# Antibody Fv designs against small ribosomal subunit protein bS20

The target is small ribosomal subunit protein bS20 from unclassified Elusimicrobiota.

Target sequence: MAKLKTGRHTSAIKQNRKAMKRQGENRNSLRKIRTLAKQFEAAVTQKKKAEAGKLLSQCFSAWDKAAKTGLIHDNAASRKKARLSHKLSQLAQAA

Starting Fv, numbered sequentially along each chain: VH: QVQLEQSGAEVKKPGSSVKVSCKASGPNFNEITLSWVRQAPGQGLEWMGRINLLKGKTNYAQKFQGRVTFTADKSTATSYMELRSLKSEDTAVYYCARAMHYMEEDFTAVWGLGTTVTVSS VL: DIVMTQSPLSLPVIPGEPASISCRSSQSLELSLAFGMLDWYLQKPGQSPQLLIYLIFMRASGVPDRFSGSGSGTDFTLTISRVEAEDVGVYYCLQPGPGGRSTFGGGTKLEIK

The predicted pose of the binder on its target:
């Protein structure tokens, strides 16, 4: 039983669905990254060393995964990691 | 927990090569990055380099650049460290370690038991 | 490569007293591919090294809270608030170099007087 004979039209529809799904996944991933970074900044401001350290690890994981998948450039990931590490080191000084 | 199992002790002559294996087992062995570290008798720890077991990407300490080669077999989760042109000062215990991952909440640093390599004439 | 210099080389301590171990880098870890990271390891006699502290001050799982880390830039310190007999061994700092190469310090041998 033949059900569909419009290969070009079907292929274009399929490609559009993949692109829209990828756009939604990218936006969700970027939102999660921004949320983690905001939580880290708050923990640093509140002087919560242990919480800040754990959040930094999660931020590094998120930036590295984003760079691996091409969501952001490797250089941007490195700059973000360096900036966050500097803020953590301010907590690491003897209090 | 991830476990790292290393190959047995080796006795080598100067000028030869040695190849030490390190097999990772247990959960969470996706994207494992392993370091190779050595310790000569009575001396401190010396970082030799690292390898990503999935992608095979390597990074070598400057001292060993050109003399060491790390390889990986991702189907068996095994890394190999080959050190060429052995000298007596290469006599050491050679460790593999999973020591470089801050990216996972349940990260656990794991070291192999070490492989003794003795270089003597 | 970044050179990590530890002091002292040997540290005899009376049980119950505090101890401090210094680690200094040849360049700022925040401005390098180390991303400001610094780890501490203990190698007890006859054992493989074990992680004590990561990210300068984060205690690894199972590490007692008498161990603490601090520092930034080029100067880092491991502090043991009350030394116990089980703490003997050689302590190493490590800049883990997640964007580059790693470097160990030369080690500090902690022993009981």

All structures and binding effects described here are computed, not measured.

## Light CDR-L2 and CDR-L1

Design 1 swaps heavy Glu105Leu, light Gly36Asn and light Phe57Val. Summary: a predicted setback against the starting Fv, which is the incumbent. There, light Phe57 in CDR-L2 rests against target Lys49, Leu88 and Ala92, light Gly36 grazes target Ser85, and heavy Glu105 has no lasting partner. Valine offers less surface than the ring, but the variant cannot be placed reliably, so its contacts are unknown.

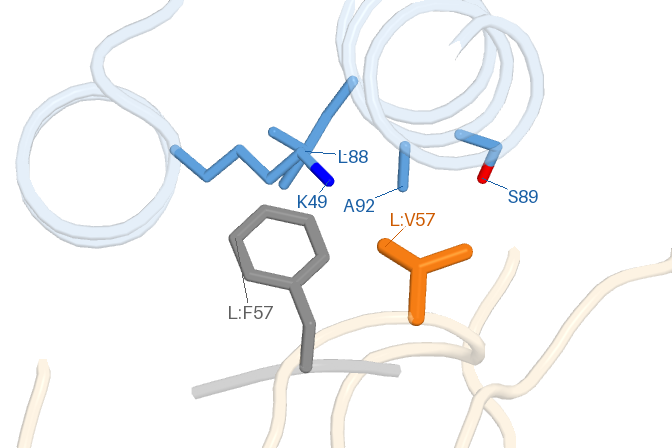
Light Phe57Val with target Lys49, Leu88, Ser89 and Ala92, showing the old side chain in gray, the new in orange and the target's residues in blue. Dashes in these pictures mark polar contacts in a single prediction; the discussion ignores those that don't recur across predictions.

Under heavy Tyr102Leu, light Leu55Arg and light Phe57Asn (design 2), predicted binding is worse. Heavy Tyr102 only brushes target Ser57, whereas light Leu55 lies against target Gly53, Leu56 and Leu88. Putting polar groups at light 55 and 57 plausibly spoils a hydrophobic patch, though no dependable pose emerges to confirm it.

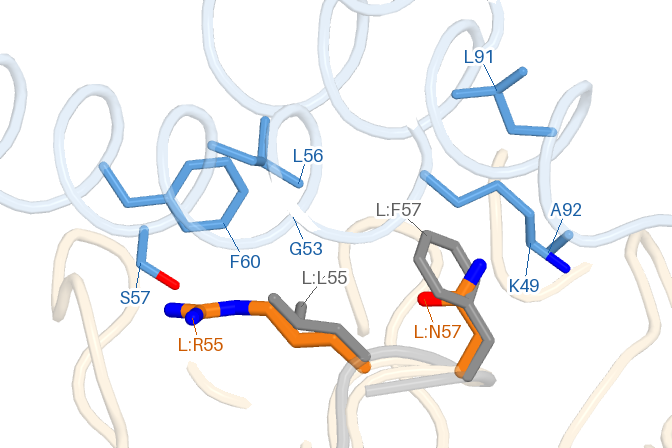
Light Leu55Arg and Phe57Asn laid onto the earlier pose, with target Lys49, Gly53, Leu56, Leu91 and Ala92 among the residues drawn.

Should the binder carry light Phe57Leu alone (design 3), its affinity is expected to fall. The pose is again uncertain. Since leucine is also hydrophobic, the size or flatness of the ring probably matters here.

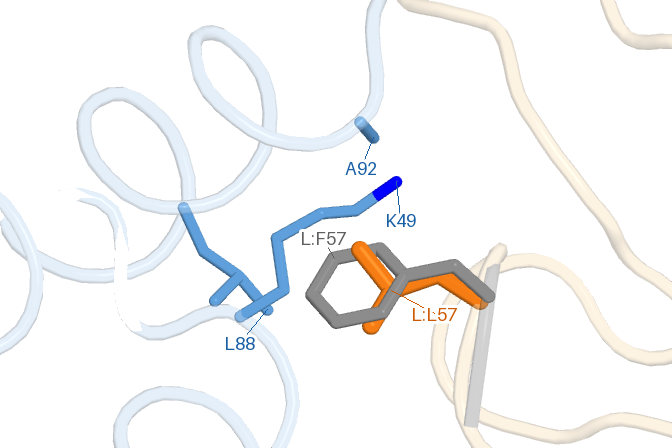
Light Phe57Leu laid onto the earlier pose, with target Lys49, Leu88 and Ala92.

Design 4 swaps light Phe35Leu, Tyr54Ser and Phe57Tyr. Summary: a modelled setback. In the incumbent, light Phe35 in CDR-L1 spans target Phe60, Ser78, Lys81 and Ala82, and its backbone hydrogen-bonds to target Ser85. Framework light Tyr54 skims target Ser57. The swaps remove aromatic bulk and add a hydroxyl at light 57, but without a trustworthy pose their effects cannot be separated.

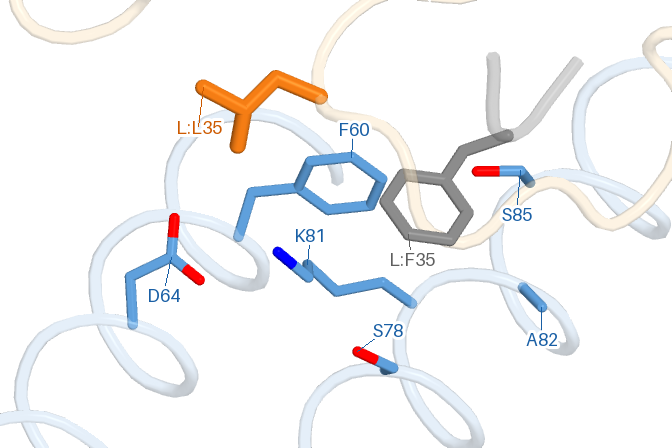
Light Phe35Leu laid onto the earlier pose, with target Phe60, Asp64, Ser78, Lys81, Ala82 and Ser85.

Under light Met37Asp (design 5), computed binding is worse, and the pose is unresolved. The methionine, in CDR-L1, leans on target Phe60. A short, charged aspartate would pay to shed water beside that ring, a likely reason for the loss.

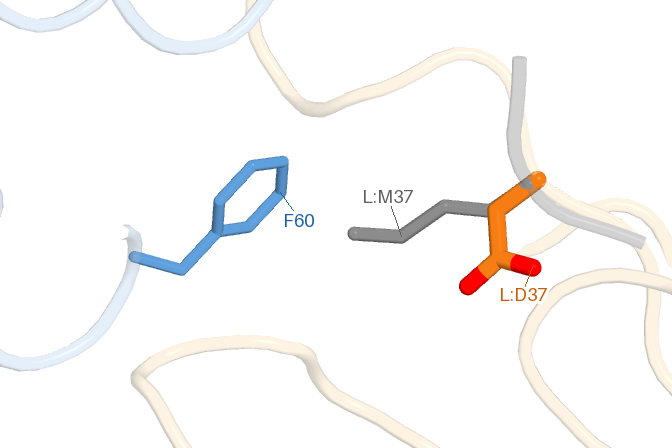
Light Met37Asp laid onto the earlier pose, with target Phe60.

Should the binder carry heavy Glu31Ala, light Tyr54Phe and light Phe57Tyr (design 6), its affinity is predicted to fall. Heavy Glu31 in CDR-H1 just reaches target Lys68, and alanine removes that favorable opposite charge. Light Phe57Tyr recurs, but neither design isolates it, and this one also lacks a credible pose.

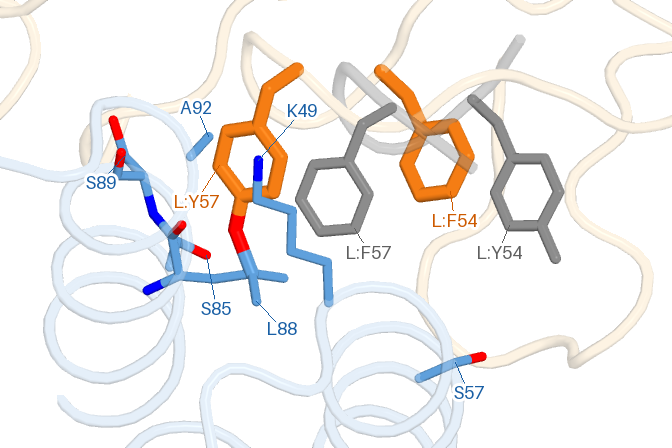
Light Phe57Tyr and Tyr54Phe with target Lys49, Ser57, Ser85, Leu88, Ser89 and Ala92.

## Heavy CDR-H3 and light CDR-L1

Design 7 swaps heavy Tyr102Phe, heavy Met103Phe and light Phe57Leu. Summary: a predicted setback, with no reliable placement. The old CDR-H3 residues touch target Ser57 lightly, and heavy Met103 also grazes target Ser61. The two phenylalanines do not make up for light Phe57Leu, which already loses on its own.

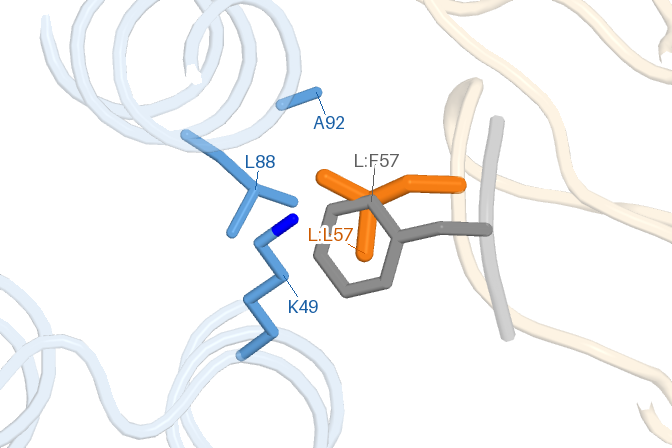
Light Phe57Leu with target Lys49, Leu88 and Ala92.

Under heavy Met103Ser, heavy Glu104Asp and light Leu33Tyr (design 8), predicted binding is better. Heavy Ser103 hydrogen-bonds to target Asp64, where methionine only skimmed the surface, so a small polar group seems to suit this spot. Heavy Asp104 gives up a faint contact with target Ser61, and light 33 has no steady partner before or after. Heavy Phe107 settles on target Ser57, and heavy Lys55 no longer holds its positive charge close to that of target Lys68. No swap can be credited alone, and all three enter the new incumbent.

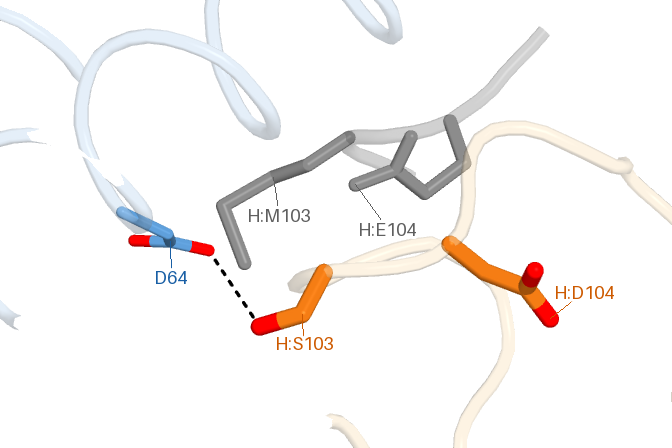
Heavy Met103Ser and Glu104Asp with target Asp64, the old binder laid onto the new pose.

Should the binder carry light Met37Leu (design 9), its affinity is expected to rise. The side chain trades target Phe60 for target Ser85. Unlike aspartate, leucine keeps the position nonpolar, and its branched shape may fit the helix better than flexible methionine. This design becomes the incumbent.

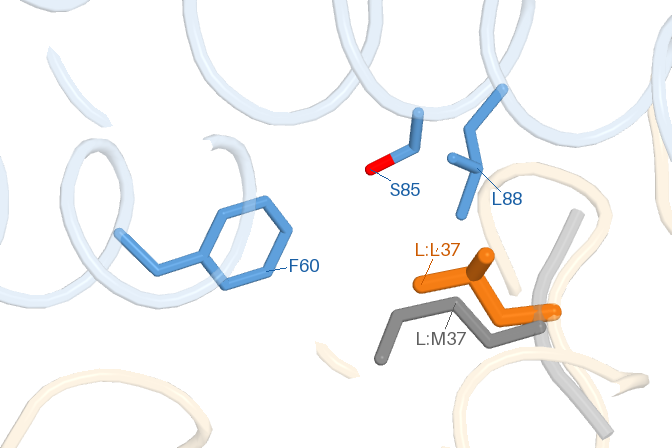
Light Met37Leu with target Phe60, Ser85 and Leu88.

## Heavy CDR-H1, CDR-H2 and other loop positions

Design 10 swaps heavy Ile32Pro, Lys55Glu and Ser103Thr. Summary: a computed setback. In the current incumbent, heavy Lys55 in CDR-H2 lies along target Lys68 and forms a salt bridge with target Asp74. Glutamate does neither and may repel the aspartate. Heavy Thr103 loses the backbone hydrogen bond that serine makes to target Ser61, while heavy 32 stays out of contact. Heavy Tyr102 also leaves target Phe60, and light Phe57 leaves target Leu91.

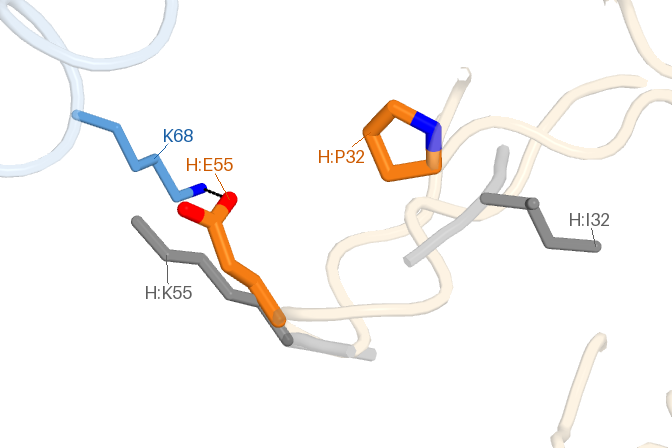
Heavy Lys55Glu and Ile32Pro with target Lys68, the old binder laid onto the new pose.

Under light Leu38Pro (design 11), modelled binding is worse. Neither residue holds on to the target, yet light Phe35 loses target Ala82 and heavy Phe107 loses target Ser57. Proline restricts the backbone and lacks an amide hydrogen, so it may distort the support for CDR-L1.

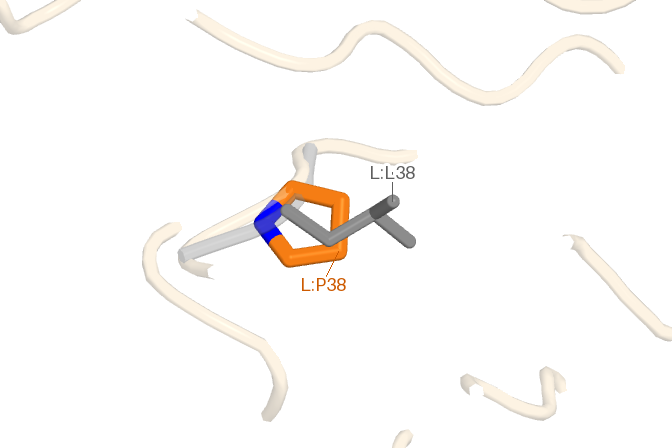
Light Leu38Pro, with no target residue near enough to draw.

Should the binder carry heavy Glu31Lys, heavy Lys55Ser and light Leu55Ile (design 12), its affinity is predicted to fall sharply. The heavy swaps remove the salt bridges from heavy Glu31 to target Lys68 and from heavy Lys55 to target Asp74. Light Ile55 keeps target Gly53 and Leu88 but misses Leu56. Light Leu37 and Ile56 also lose contacts, and gains by light Phe35 at target Phe60 and Ser85 do not compensate. The blame cannot be assigned to one swap.

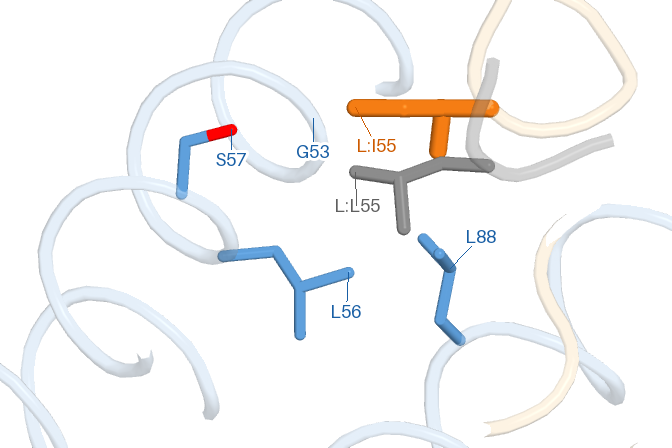
Light Leu55Ile with target Gly53, Leu56, Ser57 and Leu88.

## Aromatic positions in CDR-L2, CDR-H3 and CDR-L1

Design 13 makes light Phe57Leu alone on the current incumbent. Summary: a large predicted setback. Leucine still meets target Lys49, Leu88 and Ala92, but not Leu91, which the ring now reaches. Neighboring light Leu55 also lets go of target Leu88. The ring appears both to fill this patch and to steady the packing around it.

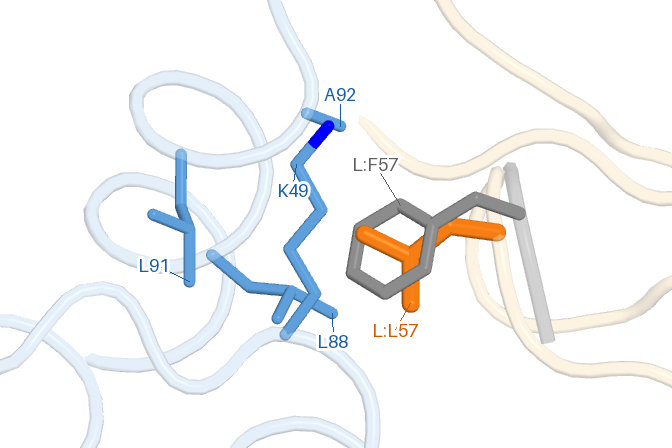
Light Phe57Leu with target Lys49, Leu88, Leu91 and Ala92.

Under heavy Tyr102Glu (design 14), computed binding is worse. By now the tyrosine nestles against target Ser57 and Phe60, with a backbone hydrogen bond to Ser57. Glutamate keeps none of this, and heavy Phe107 also leaves target Ser57. As at light 37, a carboxylate seems a poor neighbor for target Phe60.

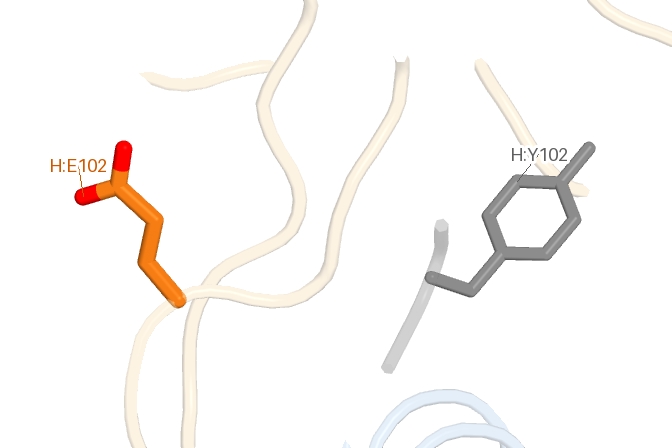
Heavy Tyr102Glu, the old binder laid onto the new pose, with no target residue near enough to draw.

Should the binder carry heavy Tyr102Leu, heavy Glu105Pro and light Phe35Tyr (design 15), its affinity is expected to rise. Heavy Leu102 keeps the backbone hydrogen bond to target Ser57 and the contact with Phe60, suggesting that a nonpolar side chain suffices without a ring. Its earlier loss in design 2 came alongside two CDR-L2 swaps. Heavy 105 remains out of contact. Light Tyr35 leaves target Lys81 and Ala82 and only brushes Phe60, while light Tyr33 moves onto target Ala82 and Ser85, adding a backbone hydrogen bond to the serine. Light Glu30 loses its hydrogen bond to target Ser89. All three swaps pass into the new incumbent, their separate contributions unknown.

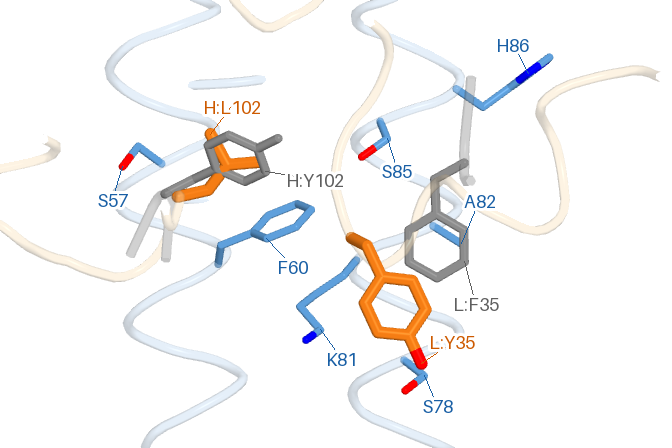
Heavy Tyr102Leu and light Phe35Tyr, with target Ser57, Phe60, Lys81, Ala82 and Ser85 among the residues drawn.

Design 16 swaps heavy Lys55Arg, heavy Pro105Thr and light Phe57Leu. Summary: a large modelled setback. Heavy Arg55 forms a salt bridge with target Asp74, where this incumbent's lysine has no steady partner, and heavy 105 stays free. However, light Leu57 loses target Leu88 and Leu91, and the pose shifts. Heavy Leu102 leaves target Phe60, and heavy Ser103 loses its bond to target Asp64. Given designs 3 and 13, light Phe57Leu is the likeliest cause.

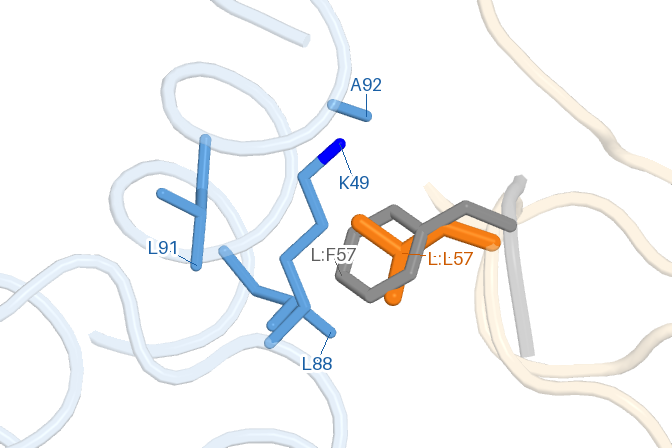
Light Phe57Leu with target Lys49, Leu88, Leu91 and Ala92.

## The whole interface

Design 15 is the best overall, predicted to be far better than the start, with a moderately confident interface. It carries heavy Tyr102Leu, Met103Ser, Glu104Asp and Glu105Pro, and light Leu33Tyr, Phe35Tyr and Met37Leu.

Its sequence: VH: QVQLEQSGAEVKKPGSSVKVSCKASGPNFNEITLSWVRQAPGQGLEWMGRINLLKGKTNYAQKFQGRVTFTADKSTATSYMELRSLKSEDTAVYYCARAMHLSDPDFTAVWGLGTTVTVSS VL: DIVMTQSPLSLPVIPGEPASISCRSSQSLELSYAYGLLDWYLQKPGQSPQLLIYLIFMRASGVPDRFSGSGSGTDFTLTISRVEAEDVGVYYCLQPGPGGRSTFGGGTKLEIK

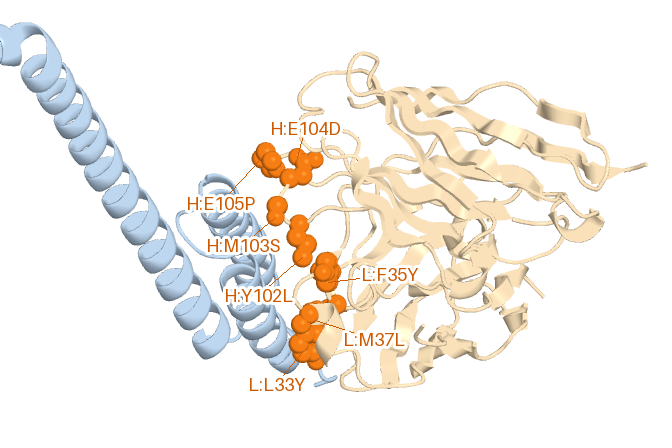
The final complex, with the target in pale blue, the binder in pale orange and side chains that differ from the start as orange spheres.

The predictions favor a hydrophobic CDR-L2 against the target's helices. The clearest preference is for phenylalanine at light 57, covering target Lys49, Leu88, Leu91 and Ala92, flanked by light Leu55, Ile56 and Met58. In CDR-L1, they favor leucine at light 37 against target Ser85 and Ser89, and the best design lays light Tyr33 over target Ala82, Ser85 and His86.

On the heavy chain, the favored arrangement has a nonpolar side chain at 102 on target Phe60, a small hydrogen-bonding serine at 103 by target Ser61 and Asp64, and glutamate at 31 opposite target Lys68. The evidence for heavy 103 and 31 comes only from combined swaps. The predictions argue against replacing the ring at light 57, placing acidic residues at light 37 or heavy 102, and putting proline at light 38.